# Substitutions in a minibinder against a DUF3310 protein

The target, a DUF3310 domain-containing protein from Jeotgalibaca porci: MALVENDMINQPLHYVGEQGLEVEVVLQNFIPRYEDPYVGHRIASAIEYLLRSPLKNGQQDIEKARKNLDQALVYMEAIE

The starting minibinder, 69 residues long: SEDDAEFQRLMEKILDLLVYVMLNPPGGLSPKEAKQNLKDLRDLLRRAFRVFRERERREEREREKERER

A model of the two together, with the target as the first chain:
């Protein structure tokens, strides 16, 4: 995995400390690339939980993001 | 603190992998790799959840000690 090798402007996760606005930009630029709307929905939800989470409530948001990813994976395995 | 540093490192890894996941959607050019990246991200989130829970348990024990005479 070669993450963060590209530090161009299309790495929006470096804006994690920038509230709210960055999440919508991330979703608009990446979710439409998903062919399966259900998978796209689950990924979008995971992104929102991870990027909008205040530290005080991070436990619930981490678990909800994990659950959305798991739901996407279960679905993907079921239709293979 | 040390737990906060570990949690922050995990969150940084999670966010880095999330970018890669978004750039490589399942069903695209490499479905098997995309699926594996989702599994890796889910597993990192599970690990971060455990670290967060251990921190919460420690802080709860410290608050209980303060409430006791």
């Amino acid at each position: 995995m070669a993450l963060v090798e590209n530090d161009m402007i299309n790495q929006p996760l470096h804006y994690v400390g920038e509230q709210g606005l960055e999440v919508e930009v991330v979703l608009q630029n990446f979710i439409p690339r998903y062919e399966d709307p259900y998978v796209g929905h689950r990924i979008a939800s995971a992104i929102e939980y991870l990027l909008r989470s205040p530290l005080k409530n991070g436990q619930q948001d981490i678990e909800k993001a994990r659950k959305n990813l798991d739901q996407a994976l279960v679905y993907m395995e079921a239709i293979e | 603190s040390e737990d906060d540093a570990e949690f922050q490192r995990l969150m940084e890894k999670i966010l880095d992998l999330l970018v890669y996941v978004m750039l490589n959607p399942p069903g695209g050019l490499s479905p098997k790799e995309a699926k594996q990246n989702l599994k890796d991200l889910r597993d990192l989130l599970r690990r971060a959840f455990r670290v967060f829970r251990e921190r919460e348990r420690r802080e709860e024990r410290e608050r209980e000690k303060e409430r006791e005479r």

The site is mostly helical. Target residues I43, I47, L50, I62, L69 and L73 form a hydrophobic stretch, bordered by F30, R33 and Y34 and by the polar Q59, E63, R66, D70, E77 and E80. The binder covers it with two helices and their connecting loop.

All structures and binding effects here, however plausible, are computed rather than measured. Each design is made from and compared with the best so far, called the parent, and substitutions are always in the binder.

## 1. F7Y/L23Q

Judge the F7Y/L23Q design: does binding to the target drop?

Prediction: No, it climbs. In the first helix, Y7 rests against target I62 as phenylalanine did, while Q23 trades leucine's contact with target F30 for a glancing one with R33. These contacts do not explain the gain. Both substitutions are carried forward.

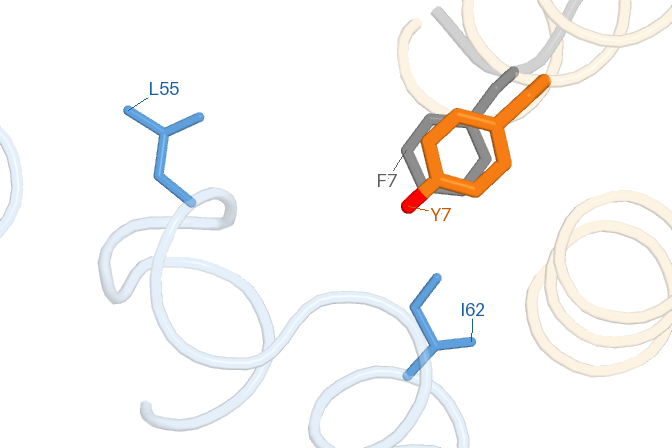
F7Y beside target L55 and I62, with the old side chain gray, the new one orange and target residues blue. Here and below, any dashes link polar atoms that lie close in one sampled model; some don't hold up in repeat predictions, and the text doesn't count them.

## 2. P26A/R42N

What is the likely effect of P26A/R42N?

Prediction: Likely a large loss in binding, with no reliable placement of the binder. In the parent, loop residue P26 touches target Y34, and R42 in the second helix lies along target L69 and L73 while forming a salt bridge with D70. Short, neutral asparagine probably cannot do both jobs, though losing the proline may also matter.

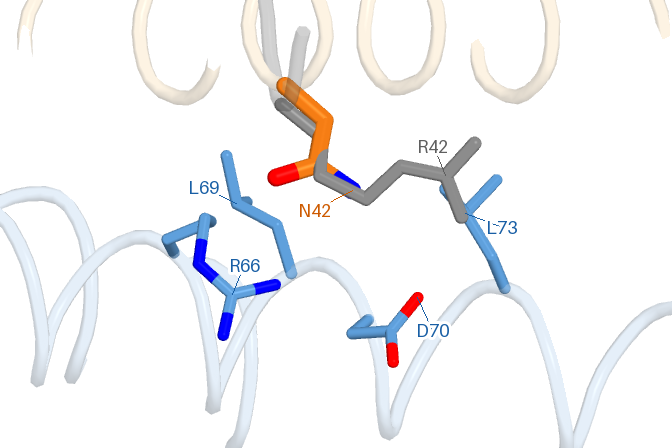
R42N with target R66, L69, D70 and L73.

## 3. P26Q/L45Y

Would you expect P26Q/L45Y to destabilise the complex?

Prediction: Yes, it is likely much less stable. The parent's L45, in the second helix, nestles among target L50, I62, A65 and R66, where tyrosine may be too large and polar. The proline that meets target Y34 is replaced too. No dependable bound structure emerges to show which matters more.

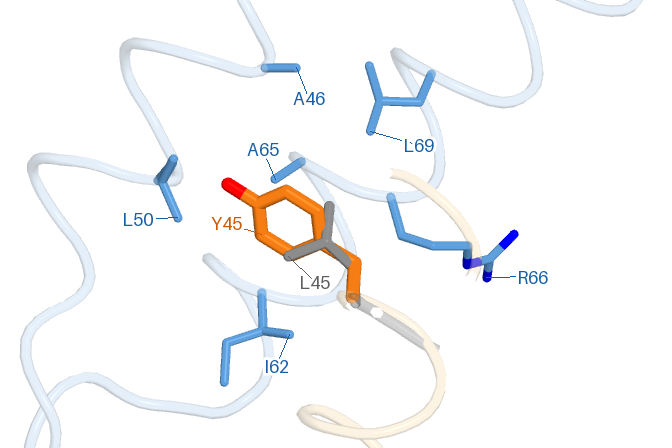
L45Y among target A46, L50, I62, A65, R66 and L69.

## 4. V21A/P25Q

A colleague thinks V21A/P25Q binds more poorly than the parent. Is that true?

Prediction: Yes, far more poorly, and the binder's position becomes uncertain. In the parent, V21 near the end of the first helix touches target F30, and P25 in the loop touches target R33. Alanine offers less hydrophobic surface and glutamine frees the backbone, either of which could loosen this corner.

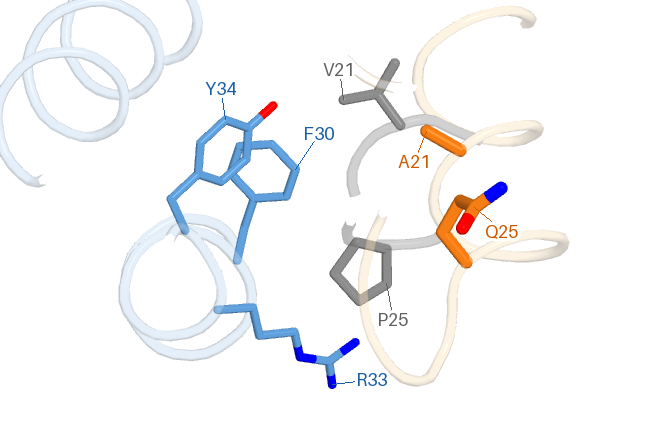
V21A/P25Q laid onto the parent's pose, with target F30, R33 and Y34.

## 5. R46F/F49K

Should R46F/F49K be avoided?

Prediction: Yes, binding drops. In the second helix, F46 still touches target R66, without arginine's repelling charge. K49 gains a salt bridge with target E63 but gives up the ring's contact with Q59 and brings its own positive charge near R66. The repulsion may simply have moved, at the cost of an aromatic contact.

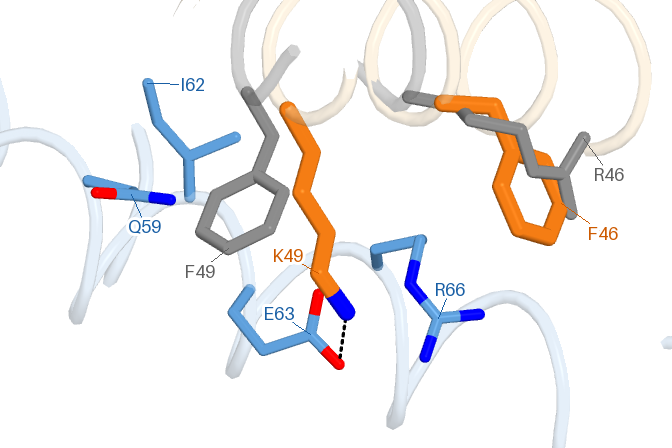
R46F/F49K with target Q59, I62, E63 and R66.

## 6. P31H/E60D

Would P31H/E60D be preferred over the parent for engaging the target?

Prediction: Yes, it binds better. P31, early in the second helix, has no lasting target contact, whereas histidine hydrogen-bonds to target E80. Nearby, the V21 backbone gains a hydrogen bond to target Y34, and P25 and P26 gain contacts with target Y34 and M76 respectively. Position 60 makes no steady contact either way, so H31 is the likelier cause. Both substitutions are kept.

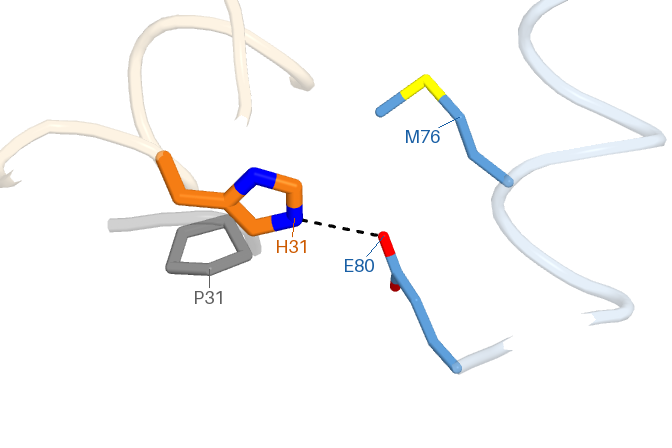
P31H with target M76 and E80.

## 7. L15M/F52S

Judge L15M/F52S: does binding drop?

Prediction: No, it rises. Position 15 in the first helix only grazes target L51, before and after. In the second helix, S52 keeps phenylalanine's contact with target Q59 and adds side-chain and backbone hydrogen bonds to it. Binder R53 now leans on Q59 and E56 hydrogen-bonds to it, so removing the ring may let the helix settle closer. This design becomes the parent.

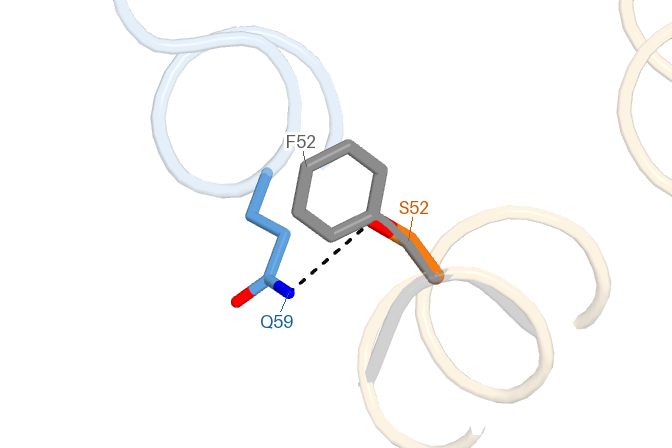
F52S with target Q59.

## 8. P25G/K35M

What is P25G/K35M likely to do?

Prediction: Likely weaken binding. G25 makes a backbone hydrogen bond to target R33 in place of proline's packing against R33 and Y34, and binder P26 loses its contacts. In the second helix, M35 stays against target M76 and E77 but cannot form lysine's salt bridges with E77 and E80. A looser loop and the missing charge could both contribute.

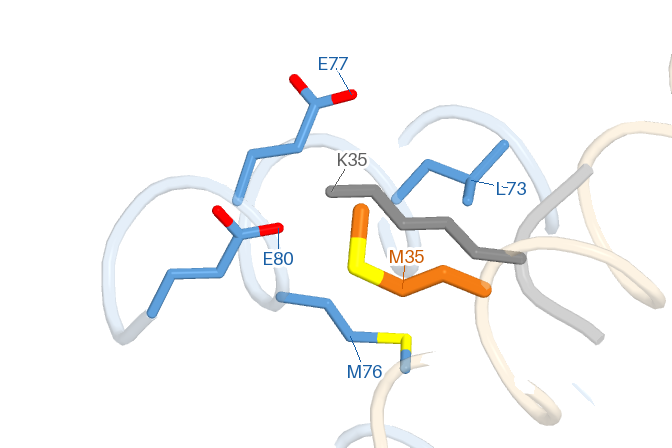
K35M with target L73, M76, E77 and E80.

## 9. P25G/R55Y

Would you expect P25G/R55Y to destabilise the complex?

Prediction: Yes, probably severely. The binder shifts, G25 has no lasting hold on the target, and binder M22 leaves target V26 and I47. Late in the second helix, Y55 reaches target L55 and K56, where arginine had no steady contact. That addition apparently cannot offset the losses along the loop and first helix.

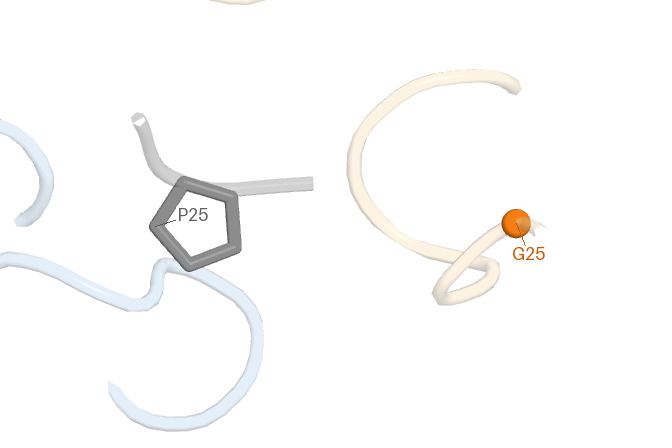
P25G with the parent laid onto the new pose and no target residue near enough to draw.

## 10. V21L/L45W

Is V21L/L45W a poorer binder than the parent, as a colleague suspects?

Prediction: Yes, much poorer, and no trustworthy bound arrangement is found. Tryptophan probably overfills the space that L45 occupies between target L50, I62, A65 and R66. Leucine at 21 could also disturb the backbone hydrogen bond to target Y34.

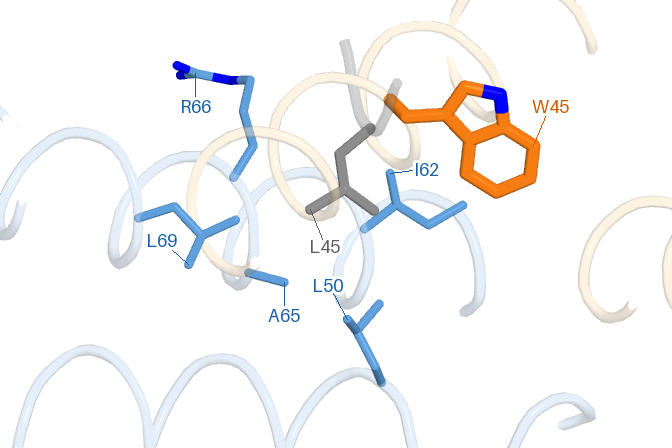
L45W laid onto the parent's pose, with target L50, I62, A65, R66 and L69.

## 11. L41V/L45M

Is L41V/L45M a pair to avoid?

Prediction: Yes, binding falls. V41, in the second helix, retains leucine's contact with target L69. M45 stays in the pocket but exchanges target I62 for L69, and binder L18 moves from target L50 to I47. Both substitutions are hydrophobic, which suggests that shape matters here as well as greasiness.

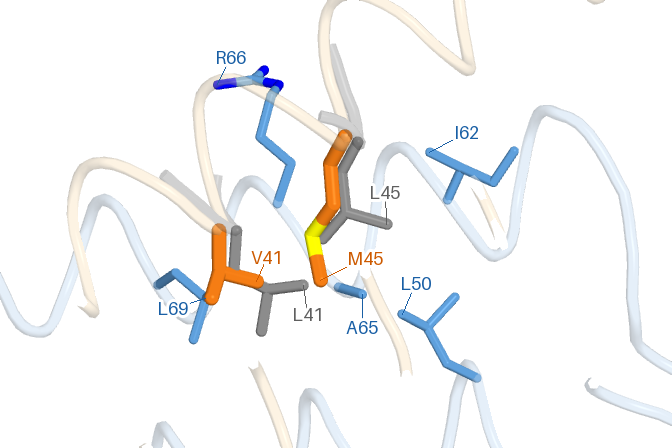
L41V/L45M with target L50, I62, A65, R66 and L69.

## 12. Y7K/R42G

Would Y7K/R42G be preferred over the parent?

Prediction: No, the parent binds far better. K7 only brushes target I62, against which tyrosine rested. G42 loses the salt bridge with target D70 and the contact with L73, scarcely reaching R66 and L69. Removing this central side chain is probably costly, though the lost ring at 7 may share the blame.

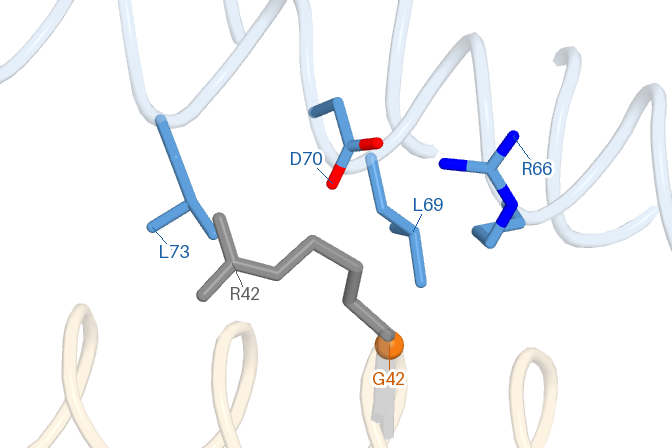
R42G with target R66, L69, D70 and L73.

## 13. R46D/F49Y

Judge R46D/F49Y: does binding fall?

Prediction: No, it holds about steady. D46 touches target R66 without the like-charge pairing, but forms no salt bridge. Y49 keeps phenylalanine's contacts with target Q59 and E63. Either ring seems acceptable at 49, and reversing the charge at 46 brings no evident reward. The parent stays.

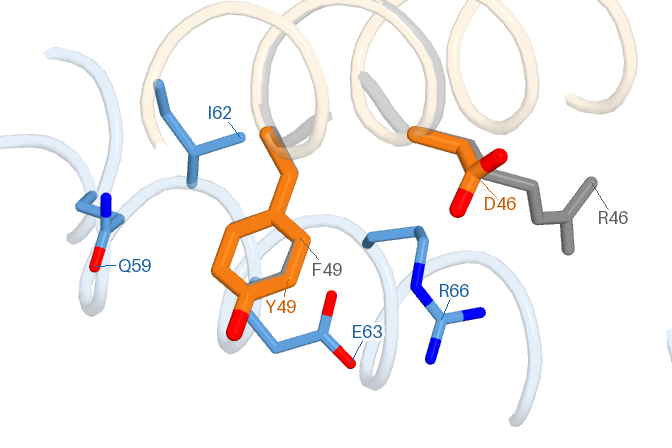
R46D/F49Y with target Q59, I62, E63 and R66.

## 14. P26F/K39N

What is the likely effect of P26F/K39N?

Prediction: Likely a steep loss in binding. P26 sits against target Y34 and M76, whereas F26 merely skims R33. The binder shifts and its P25 also loses target Y34. In the second helix, N39 touches target L73 as lysine did, making the loop substitution the stronger suspect.

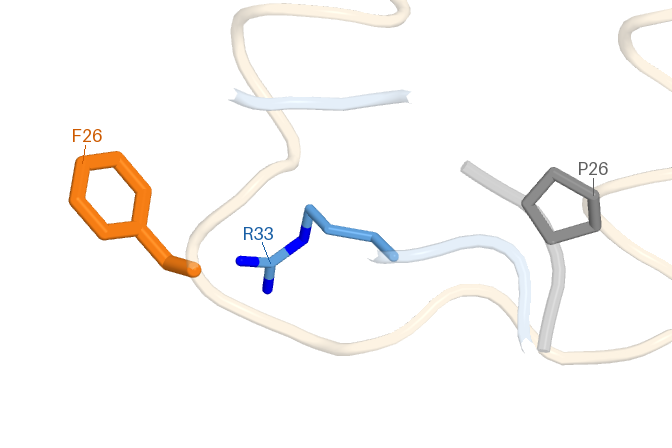
P26F near target R33, with the parent laid onto the new pose.

## 15. L45F/E56Y

Do you expect L45F/E56Y to destabilise the complex?

Prediction: Yes, likely by a wide margin. F45 keeps leucine's partners and adds target L69, but binder L18 loses target L50. Y56 gives up glutamate's hydrogen bond to target Q59, and the S52 backbone bond to Q59 goes too. Either ring may prop the second helix out of its best fit.

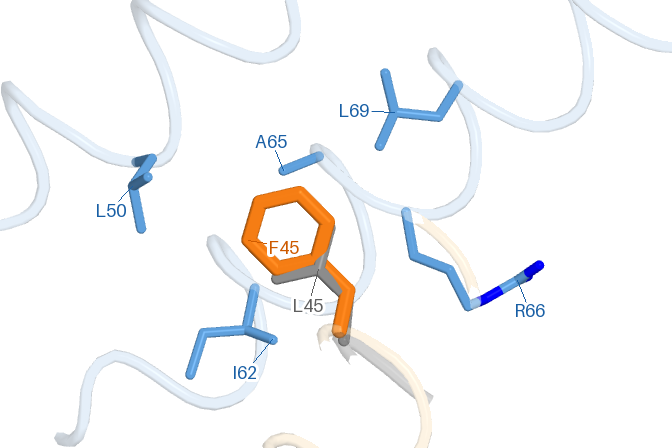
L45F with target L50, I62, A65, R66 and L69.

## 16. D16L/S52A

A colleague expects D16L/S52A to bind more poorly than the parent. Do you agree?

Prediction: No, binding is comparable. Position 16 in the first helix makes no steady target contact either way. A52 still touches target Q59, though serine's hydrogen bonds and binder R53's contact disappear. Those bonds thus look dispensable, and the gain in design 7 may owe more to a small side chain at 52. The parent is retained.

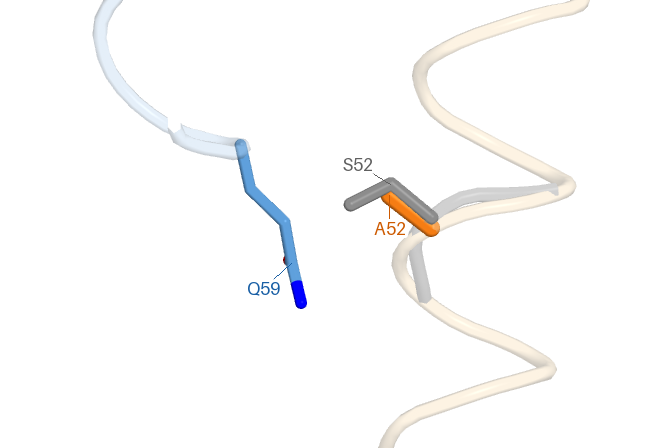
S52A with target Q59.

## 17. P25R/R42K

Should P25R/R42K be avoided?

Prediction: Yes, binding drops sharply. K42 preserves the salt bridge with target D70 but not arginine's packing against L69 and L73. R25 replaces proline's contacts with a backbone hydrogen bond to target R33. The binder shifts, losing contacts with target Y34, I47 and L50. Charge alone may be insufficient at 42, although the altered loop could also explain the loss.

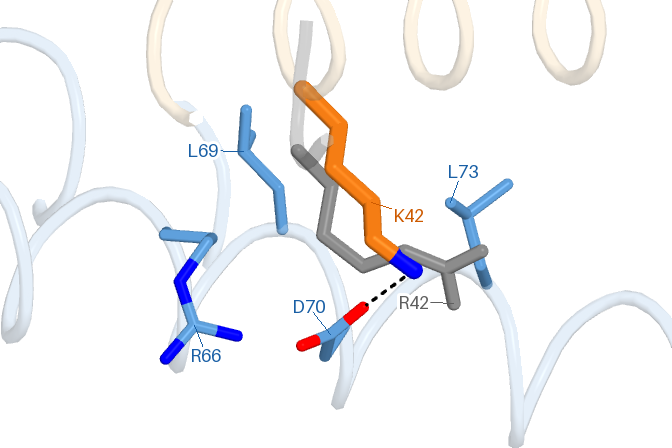
R42K with target R66, L69, D70 and L73.

## 18. V21F/E56Q

Would you choose V21F/E56Q over the parent for engaging the target?

Prediction: No, the parent binds better. F21 reaches target F30, and its backbone hydrogen bond moves from target Y34 to R33. The binder shifts and both P25 and P26 leave target Y34, perhaps displaced by the added bulk. Q56 also loses glutamate's hydrogen bond to target Q59.

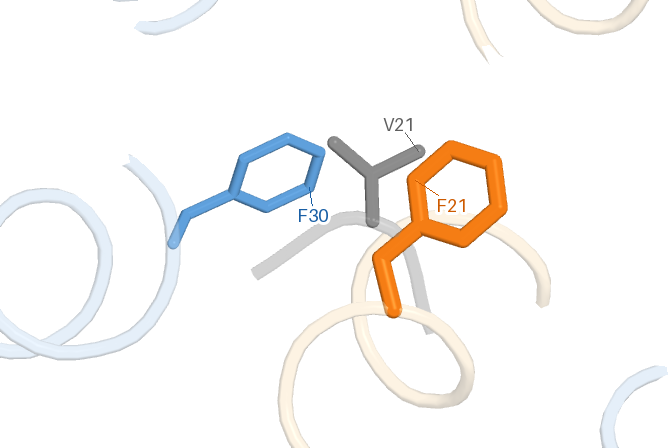
V21F near target F30, with the parent laid onto the new pose.

## 19. K35M/A48L

Judge K35M/A48L: does binding drop?

Prediction: Yes, it drops. M35 lies against target L73, M76 and E77 but forfeits the salt bridges with E77 and E80. In the second helix, L48 touches target I62 as alanine did, while binder Y7 loses that contact, possibly through crowding. New contacts between binder H31 and target M76 apparently do not compensate.

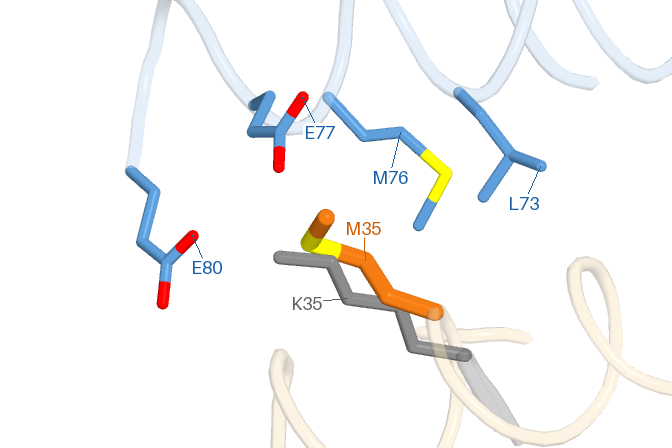
K35M with target L73, M76, E77 and E80.

## The best design

Design 7 is the best overall. It carries F7Y/L15M/L23Q/P31H/F52S/E60D, has a confidently modelled interface and is predicted to bind far better than the start.

Its sequence: SEDDAEYQRLMEKIMDLLVYVMQNPPGGLSHKEAKQNLKDLRDLLRRAFRVSRERERREDREREKERER

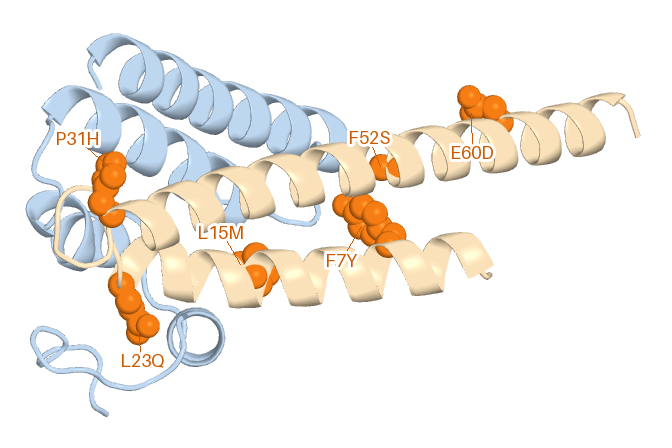
The whole final complex, with the target pale blue, the binder pale orange and side chains that differ from the start as orange spheres.

## What this target wants from a binder

Substitutions come in pairs throughout, so preferences at single positions are inferences.

At the centre, the predictions favor leucine at binder position 45, among target L50, I62, A65 and R66, and arginine at 42, which both pairs with target D70 and covers L69 and L73. Binder Y7, L18, M22, L38, L41 and A48 complete the hydrophobic face. Every design that replaces L45 or R42 is predicted to bind worse, and far worse with an aromatic ring at 45 or with asparagine, glycine or lysine at 42.

Around target R33 and Y34, they favor keeping binder V21, P25 and P26, which probably hold the loop in shape. Designs with smaller or larger replacements all fare worse. Near target E77 and E80, they favor a positive lysine at 35 and a hydrogen-bonding histidine at 31.

Near target Q59, they favor a small residue at 52, either serine or alanine, with phenylalanine or tyrosine at 49 and glutamate at 56. Binder positions 16, 46 and 60 appear more forgiving. Elsewhere the predictions argue against adding bulk for the sake of a new contact, since it often comes with lost contacts along the first helix or loop.